# Reshaping a nanobody against the toxin RelE

The surface this nanobody covered on RelE, an addiction module toxin from Thermodesulfobacteriota, was mostly helical. Two helical stretches and part of a strand formed a patch of aromatic and aliphatic side chains mixed with charged ones.

The target sequence: MLRIFKTKWFSRFAQREGLANDKLLEALREIEHGLIDADYRGGLLKKRIAREGSGKSGGFRTIIAYRSETRCVFMFAFVKQDKANLNKSEVVEYRTAADIYL

The starting nanobody: EVQLVESGGGLVQAGDSLRLSCTASGRISDIATTAWFRQAPGKEREFVSVIIDAFGYTDYADSVRGRFSISADSAKNTVYLQMNSLKPEDTAVYYCAVVNRPLFDLRRLPGPYDHWGQGTQVTVSS

The predicted pose of the binder on its target:
């Protein structure tokens, strides 16, 4: 049975940005079908979640720890104007976090 | 510029408790990593404890696990180290260190930390 979690940071972010749980569940269904925006290995992935009013260029880039049929942890997020991808050192840190959470 | 001030050190007896504080001035990221290190005379600086509060993560060196507890009060820009059941081998200068990003992998290494306090002496007599 898949269990779904948000980090303390992600919960605050979702509340602040009005990111509802139904959008997270949509993202999870897409992830389960292999529709992801980046695979950082070790269960760490990037998934875009549509942002209300964002149009063609917007949306949240979420950083997720995922293990099929076991656990999904929404860890961190950013918007495209601030950041496009994790850099190498960030990938190492969040992959280690994924090992801890999964 | 971030500046860190440790406080709460002192001379105590074995078995006593102390609470150290690390208060930051300047900008601290909400995803910052804060750690305590210590250095005893003639020894290298060693990891004690770390908190990445935004992610609910804490870690401890094996020598202090179960006796020490790290916590954060973001309203006061302060991280605490509660030290219970102190032993003479806990005698050291205690330093807090911070970096404005999460350090899950490198959390125990001093190098990645950008800002350091001047230290507070803890002396535990038998």
């Amino acid at each position: 049975m898949l269990r779904i979690f948000k980090t303390k940071w992600f919960s605050r972010f979702a509340q602040r940005e009005g990111l509802a749980n139904d959008k997270l569940l949509e993202a999870l269904r897409e992830i389960e079908h292999g529709l992801i925006d980046a695979d950082y290995r070790g269960g760490l992935l990037k998934k875009r979640i549509a942002r209300e009013g964002s149009g063609k260029s917007g949306g949240f880039r979420t950083i997720i720890a995922y293990r099929s049929e076991t656990r999904c942890v929404f860890m961190f997020a950013f918007v495209k104007q601030d950041k496009a991808n994790l850099n190498k050192s960030e990938v190492v840190e969040y992959r280690t976090a994924a090992d801890i959470y999964l | 510029e971030v500046q860190l001030v440790e406080s709460g050190g002192g001379l105590v007896q074995a078995g006593d408790s102390l609470r150290l504080s690390c208060t930051a001035s300047g900008r601290i990221s909400d995803i910052a990593t804060t750690a305590w290190f210590r250095q005893a005379p003639g020894k290298e600086r060693e990891f004690v404890s770390v908190i990445i509060d935004a992610f609910g993560y804490t870690d401890y060196a094996d020598s202090v696990r179960g006796r020490f507890s790290i916590s954060a009060d973001s309203a006061k820009n302060t991280v605490y180290l509660q030290m219970n059941s102190l032993k003479p081998e806990d005698t050291a200068v205690y330093y807090c260190a911070v970096v404005n990003r999460p350090l899950f992998d490198l959390r125990r290494l001093p190098g990645p930390y950008d800002h350091w306090g001047q230290g507070t002496q803890v002396t535990v007599s038998s």

Residues are numbered sequentially along each chain, not by an antibody scheme. All structures and binding effects here were predicted by a model, and none was measured. Each variant was built on the best design so far, called the reference, and every swap was in the binder.

Variant 1. I31D, Y57L and D105P changed all three binding loops. Ile31 in CDR1 had rested on target Trp9 and Phe76, and Tyr57 in CDR2 on target Ile100. Asp105 in CDR3 had touched target Val92 and hydrogen-bonded to Glu93 and Thr96. In the prediction, the trio seemed to hurt binding badly. No reliable complex emerged, so the cause was uncertain, though proline's backbone restrictions may have contributed.

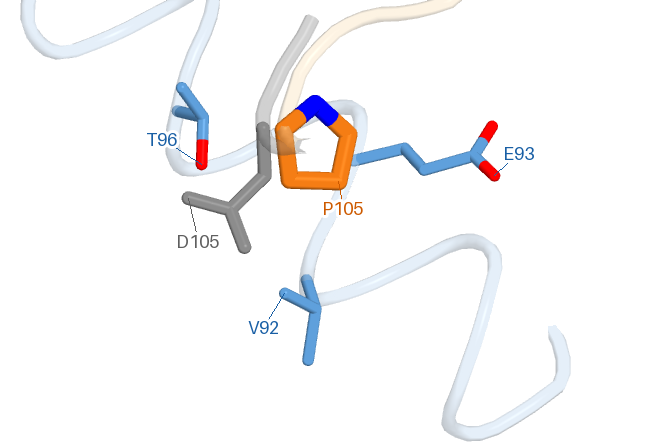
D105P beside target Val92, Glu93 and Thr96, with the old side chain gray, the new one orange and target residues blue. The close-ups each come from a single predicted structure, whose polar contacts are dashed; only those that persist from model to model count as bonds in the text.

Variant 2. F55Y, Y57M and F104M altered three aromatics. Phe55 in CDR2 had lain against target Thr7 and Tyr94, Tyr57 against Ile100, and Phe104 in CDR3 against Glu93, Thr96 and Ala97. Expected binding was much weaker than the reference's. The model could not place the binder with confidence, perhaps because flexible methionines were poor substitutes for flat rings, or because the added hydroxyl did not fit.

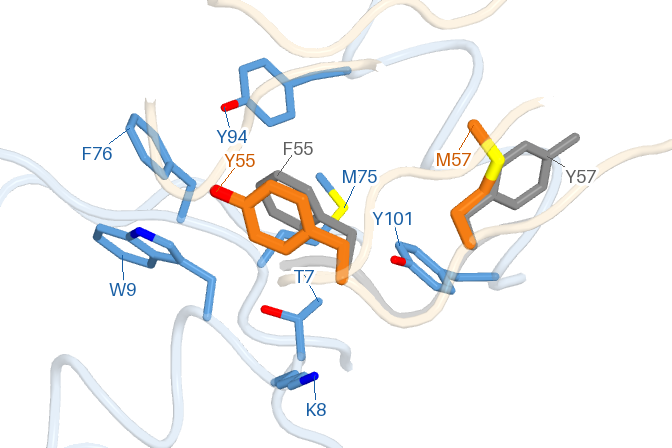
F55Y and Y57M laid onto the earlier pose, with target Thr7, Trp9, Met75, Tyr94 and Tyr101.

Variant 3. Y57V, F104E and D105L replaced residues that had lined the target helix from Val92 to Ile100. Together they made the modelled binding far worse. There was no trustworthy pose to inspect, but a glutamate in place of the ring would plausibly have lost packing and repelled target Glu93.

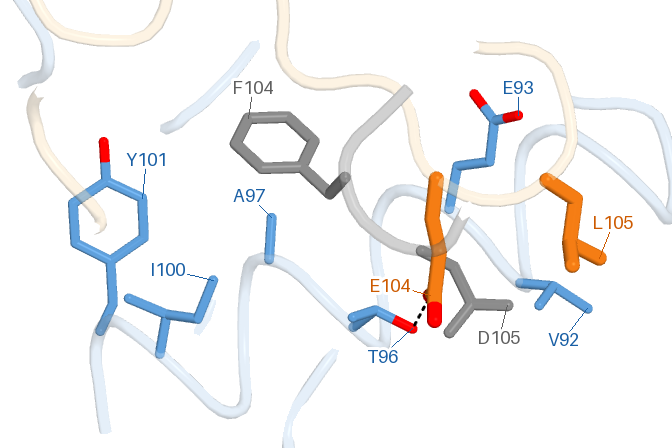
F104E and D105L with target Val92, Glu93, Thr96, Ala97 and Ile100.

Variant 4. F55M and F104N exchanged the rings that had met target Tyr94 and Ala97, respectively, while L106H changed a CDR3 residue that had only grazed target Glu93. The set appeared to cost a great deal of predicted binding. The docking was uncertain, and losing both rings was a likely, though unisolated, cause.

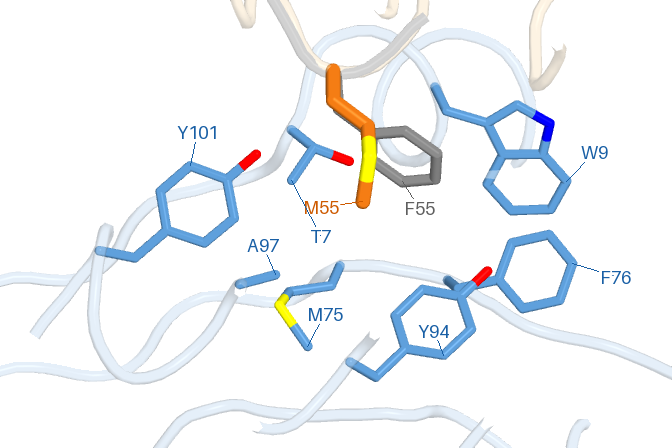
F55M laid onto the earlier pose, with target Thr7, Trp9, Met75, Phe76 and Tyr94.

Variant 5. A54G removed a methyl group from CDR2, where Ala54 had pressed on target Trp9 and shared a backbone-to-backbone hydrogen bond with it. Binding was expected to be weaker than the reference's. Glycine bonded to the backbones of both target Lys8 and Trp9, but the packing disappeared, as did binder Asp30's hydrogen bond to Trp9. Those losses apparently outweighed the new bond.

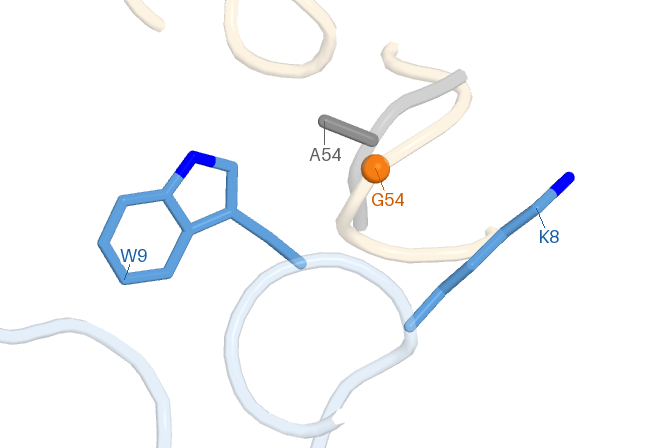
A54G with target Lys8 and Trp9.

Variant 6. A54D put an acid at the same position against target Trp9. The swap made the nanobody bind far worse in the model. No dependable arrangement was found, suggesting that this close approach between backbones had little tolerance for a larger, charged group.

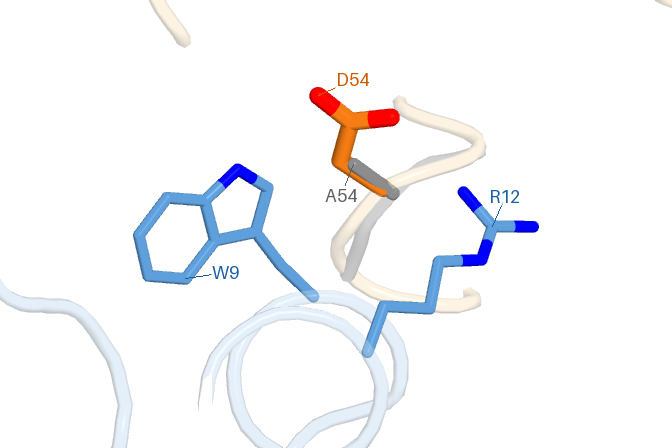
A54D laid onto the earlier pose, with target Trp9 and Arg12.

Variant 7. A54G came with D105Y and L106Y. Ala54 had touched target Trp9, Asp105 had engaged target Val92, Glu93 and Thr96, and Leu106 had brushed Glu93. The combination seemed to help predicted binding, and it became the reference. Tyr105 lay on Val92 and Thr96, keeping the backbone bond to Glu93 but not the bond to Thr96, while Tyr106 made only light contact. Gly54 kept its backbone bond to Trp9, binder Asp30 lost its bond to that residue, and binder Phe55 reached target Met75. Since A54G alone had been unfavorable, the gain probably involved one or both tyrosines.

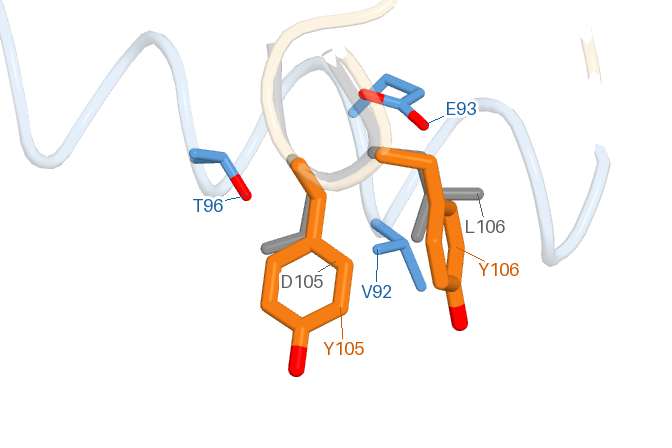
D105Y and L106Y with target Val92, Glu93 and Thr96.

Variant 8. D30N, P102F and Y105E changed Asp30 in CDR1, which had leaned on target Trp9, Pro102 in CDR3, on target Tyr94, and Tyr105, on target Val92 and Thr96. Expected binding fell far below the reference's. The model settled on no clear complex. Possible causes included losing proline's hold on the loop shape and extending an acid toward target Glu93.

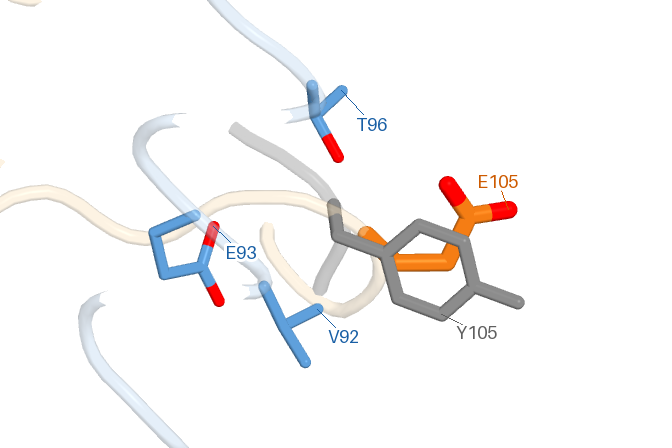
Y105E laid onto the earlier pose, with target Val92, Glu93 and Thr96.

Variant 9. I31K, L103Q and Y105F altered Ile31 on target Trp9 and Phe76, CDR3's Leu103 at the fringe of target Glu93, and Tyr105 on target Val92 and Thr96. They made computed binding much worse. Without a credible pose, blame could not be assigned, although lysine beside two aromatic rings was a bigger chemical change than removing a hydroxyl.

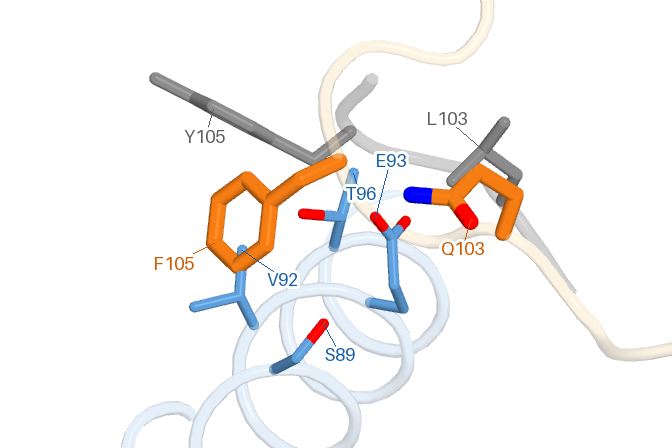
Y105F and L103Q laid onto the earlier pose, with target Ser89, Val92, Glu93 and Thr96.

Variant 10. I31N introduced a neutral amide where isoleucine had contacted target Trp9 and Phe76. The swap seemed about neutral for predicted binding and was not kept. Asn31 held on to Trp9 but no longer rested on Phe76, which suggested that the latter contact was dispensable.

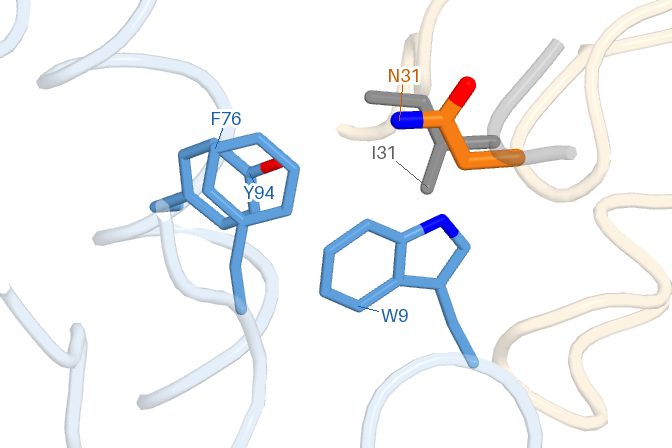
I31N with target Trp9, Phe76 and Tyr94.

Variant 11. L103W, F104E and Y106F all fell in CDR3. Phe104 had covered target Thr96, Ala97 and Ile100, whereas Leu103 and Tyr106 had scarcely reached the target. Binding was expected to be far weaker than the reference's. The binder's placement was unresolved. As in variant 3, trading the ring for an acid was a reasonable suspect, but other swaps again accompanied it.

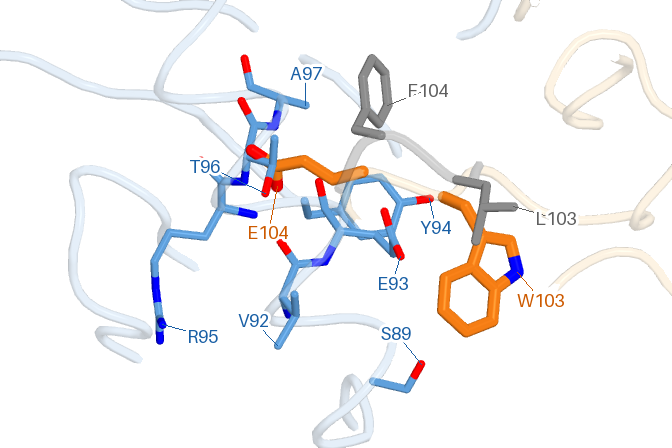
F104E and L103W laid onto the earlier pose, with target Ser89 and Val92 through Ala97.

Variant 12. Y105R exchanged the ring lying on target Val92 and Thr96 for a long, positive side chain. It made the nanobody a worse binder in the prediction. Arginine kept both contacts and the backbone bond to target Glu93, so the contacts did not explain the drop. A rigid ring may simply have covered this surface better.

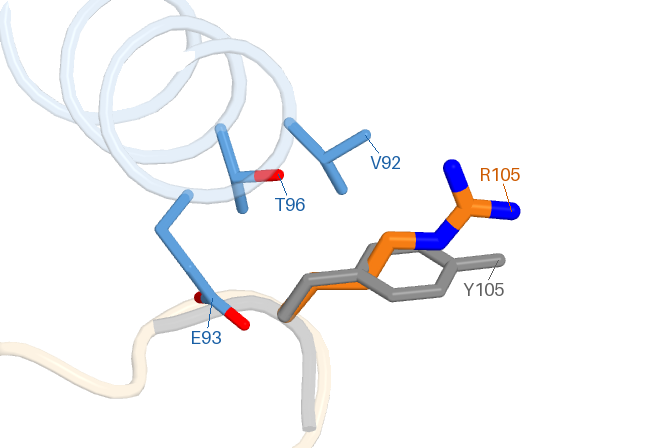
Y105R with target Val92, Glu93 and Thr96.

Variant 13. I31D, T34M and Y106L changed Ile31 on target Trp9 and Phe76, CDR1's Thr34, which had no lasting target contact, and Tyr106 at the edge of target Val92 and Glu93. The set seemed to hurt modelled binding. Asp31 only skimmed the target's aromatics, Met34 made no stable contact and Leu106 grazed Glu93, while binder Phe55 gained contact with Trp9. A charge beside those rings may have been costly, though the other swaps could also have mattered.

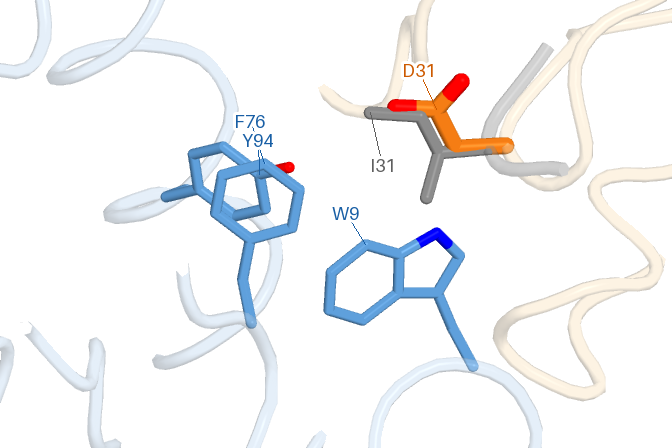
I31D with target Trp9, Phe76 and Tyr94.

Variant 14. D53W, G54A and Y106S replaced CDR2's Asp53, which had formed a salt bridge with target Lys8, Gly54, bonded to target Trp9, and the peripheral Tyr106. Expected binding was much weaker than the reference's. No convincing complex formed in the model. Alanine had been tolerated at position 54 originally, so replacing the salt bridge with a bulky ring was the likelier problem.

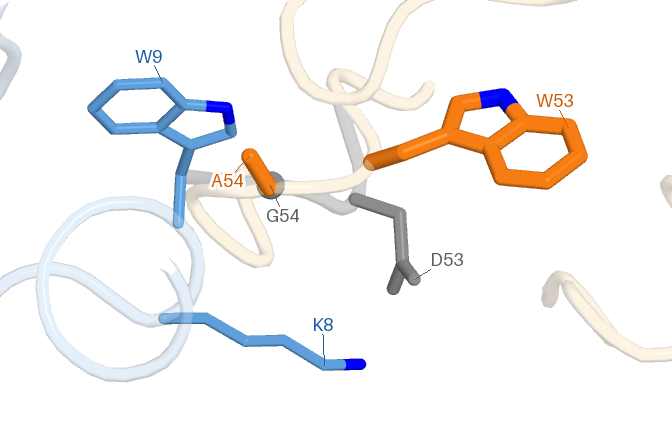
G54A and D53W laid onto the earlier pose, with target Lys8 and Trp9.

Variant 15. D30F, G56D and V99A changed Asp30, which had touched target Trp9, and two residues without persistent target contacts, Gly56 in CDR2 and Val99 in CDR3. They improved predicted binding, and all three entered the reference. Phe30 spread across target Lys8, Trp9 and Arg12, Asp56 lay against Lys8 and formed a salt bridge with it, and Ala99 stayed out of the interface. Both the ring and the charge pair plausibly helped, since lysine and arginine offer greasy stems as well as positive tips.

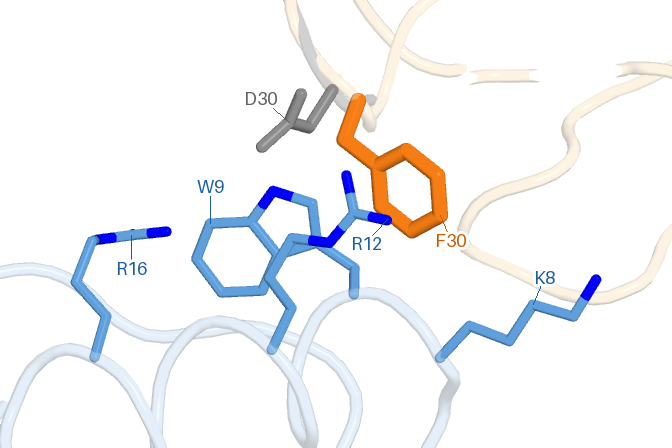
D30F with target Lys8, Trp9, Arg12 and Arg16.

Variant 16. I31N was applied to this reference, where Ile31 still sat on target Trp9 and Phe76. The swap appeared to help computed binding and was carried forward. Asn31 only brushed target Trp9, Phe76 and Tyr94, so its contacts did not account for the gain. The contrast with variant 10 suggested that context mattered, perhaps the neighboring binder Phe30.

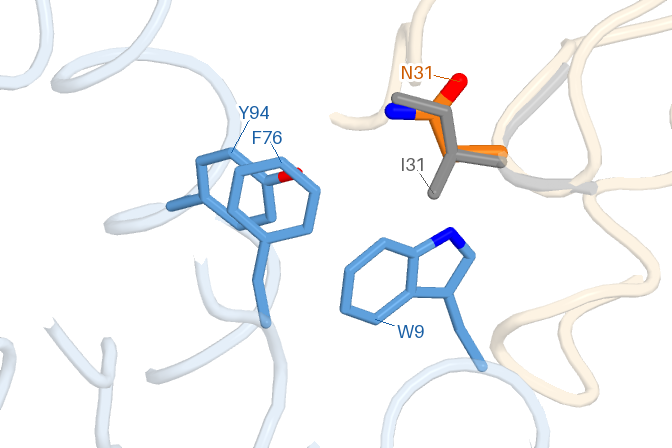
I31N with target Trp9, Phe76 and Tyr94.

Variant 17. N31S, G54S and Y106R changed the lightly engaged Asn31 and Tyr106, along with Gly54, whose backbone had bonded to target Lys8 and Trp9. Expected binding was on par with that of the reference, which stayed. Ser54 kept both bonds and added packing on Trp9, Arg106 formed a salt bridge with target Glu93, and Ser31 hardly met Trp9. The added contacts were either worth little or offset elsewhere.

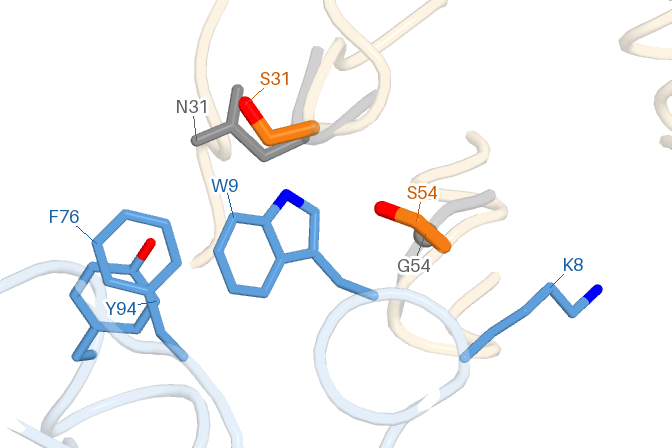
G54S and N31S with target Lys8, Trp9, Phe76 and Tyr94.

Variant 18. F55R replaced the ring nestled among target Thr7, Trp9, Met75 and Tyr94, at a position with a backbone hydrogen bond to target Tyr101. This single swap made predicted binding far worse. The model lost confidence in the pose, most likely because a charged group could not replace phenylalanine in such hydrophobic surroundings.

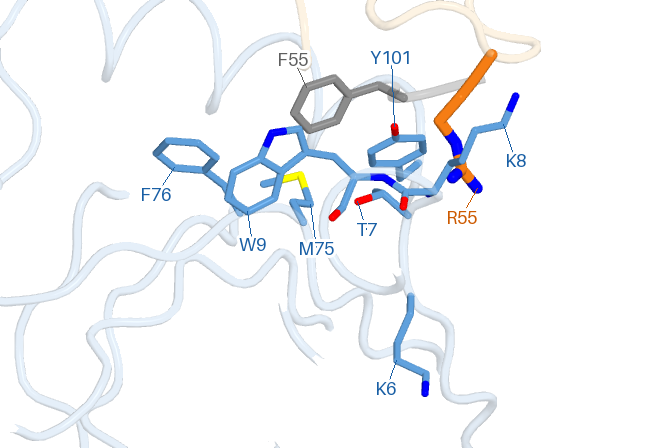
F55R laid onto the earlier pose, with target Thr7, Trp9, Met75, Phe76 and Tyr101.

Variant 19. N31L put a hydrophobic side chain where asparagine had skimmed target Trp9, Phe76 and Tyr94. The nanobody was predicted to bind about as before, and the reference stood. Leu31 settled on Trp9 and Phe76 while binder Phe55 lost its packing on Trp9, so the two effects may have cancelled.

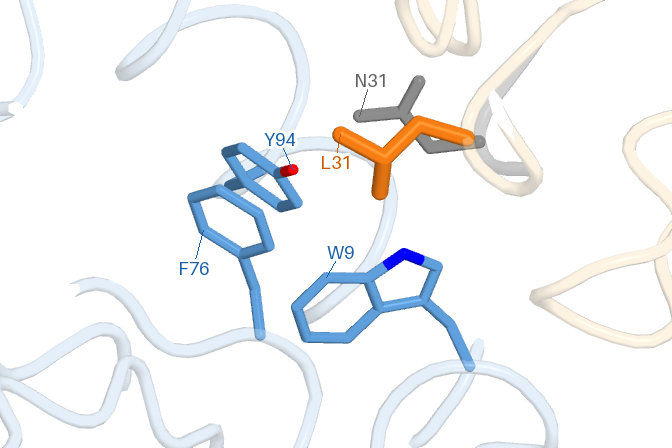
N31L with target Trp9, Phe76 and Tyr94.

The best design overall was variant 16, carrying D30F, I31N, A54G, G56D, V99A, D105Y and L106Y. Its predicted binding was far better than the starting nanobody's, and its interface was modelled with confidence.

Its sequence: EVQLVESGGGLVQAGDSLRLSCTASGRISFNATTAWFRQAPGKEREFVSVIIDGFDYTDYADSVRGRFSISADSAKNTVYLQMNSLKPEDTAVYYCAVANRPLFYYRRLPGPYDHWGQGTQVTVSS

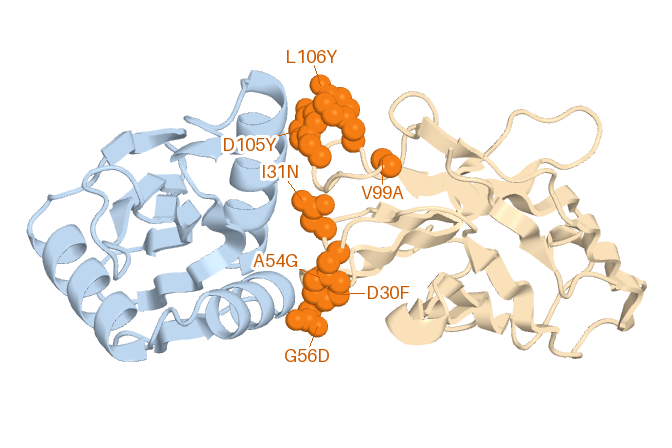
The whole final complex, with the target pale blue, the binder pale orange and side chains that differ from the start as orange spheres.

Around target Lys8 and Trp9, the predictions favored acids for the charge and rings for the packing. Binder Asp53 and Asp56 paired with Lys8, Phe30 covered Lys8, Trp9 and Arg12, and Phe55 occupied the hydrophobic patch by target Met75 and Tyr94. Of these, only Phe55 was tested by a single swap. Binder position 54 suited a small, uncharged residue that let the backbones bond, while position 31 accepted asparagine, isoleucine or leucine, depending somewhat on context.

Along the target helix from Val92 to Ile100, the predictions favored a cover of rings from binder Tyr57, Pro102, Phe104 and Tyr105, with backbone hydrogen bonds to target Glu93. The clearest things to avoid in the binder were aspartate at 54 and arginine at 55 or 105. Charges at 31 and the loss of Asp53 or Phe104 also looked unfavorable, though they appeared only alongside other swaps.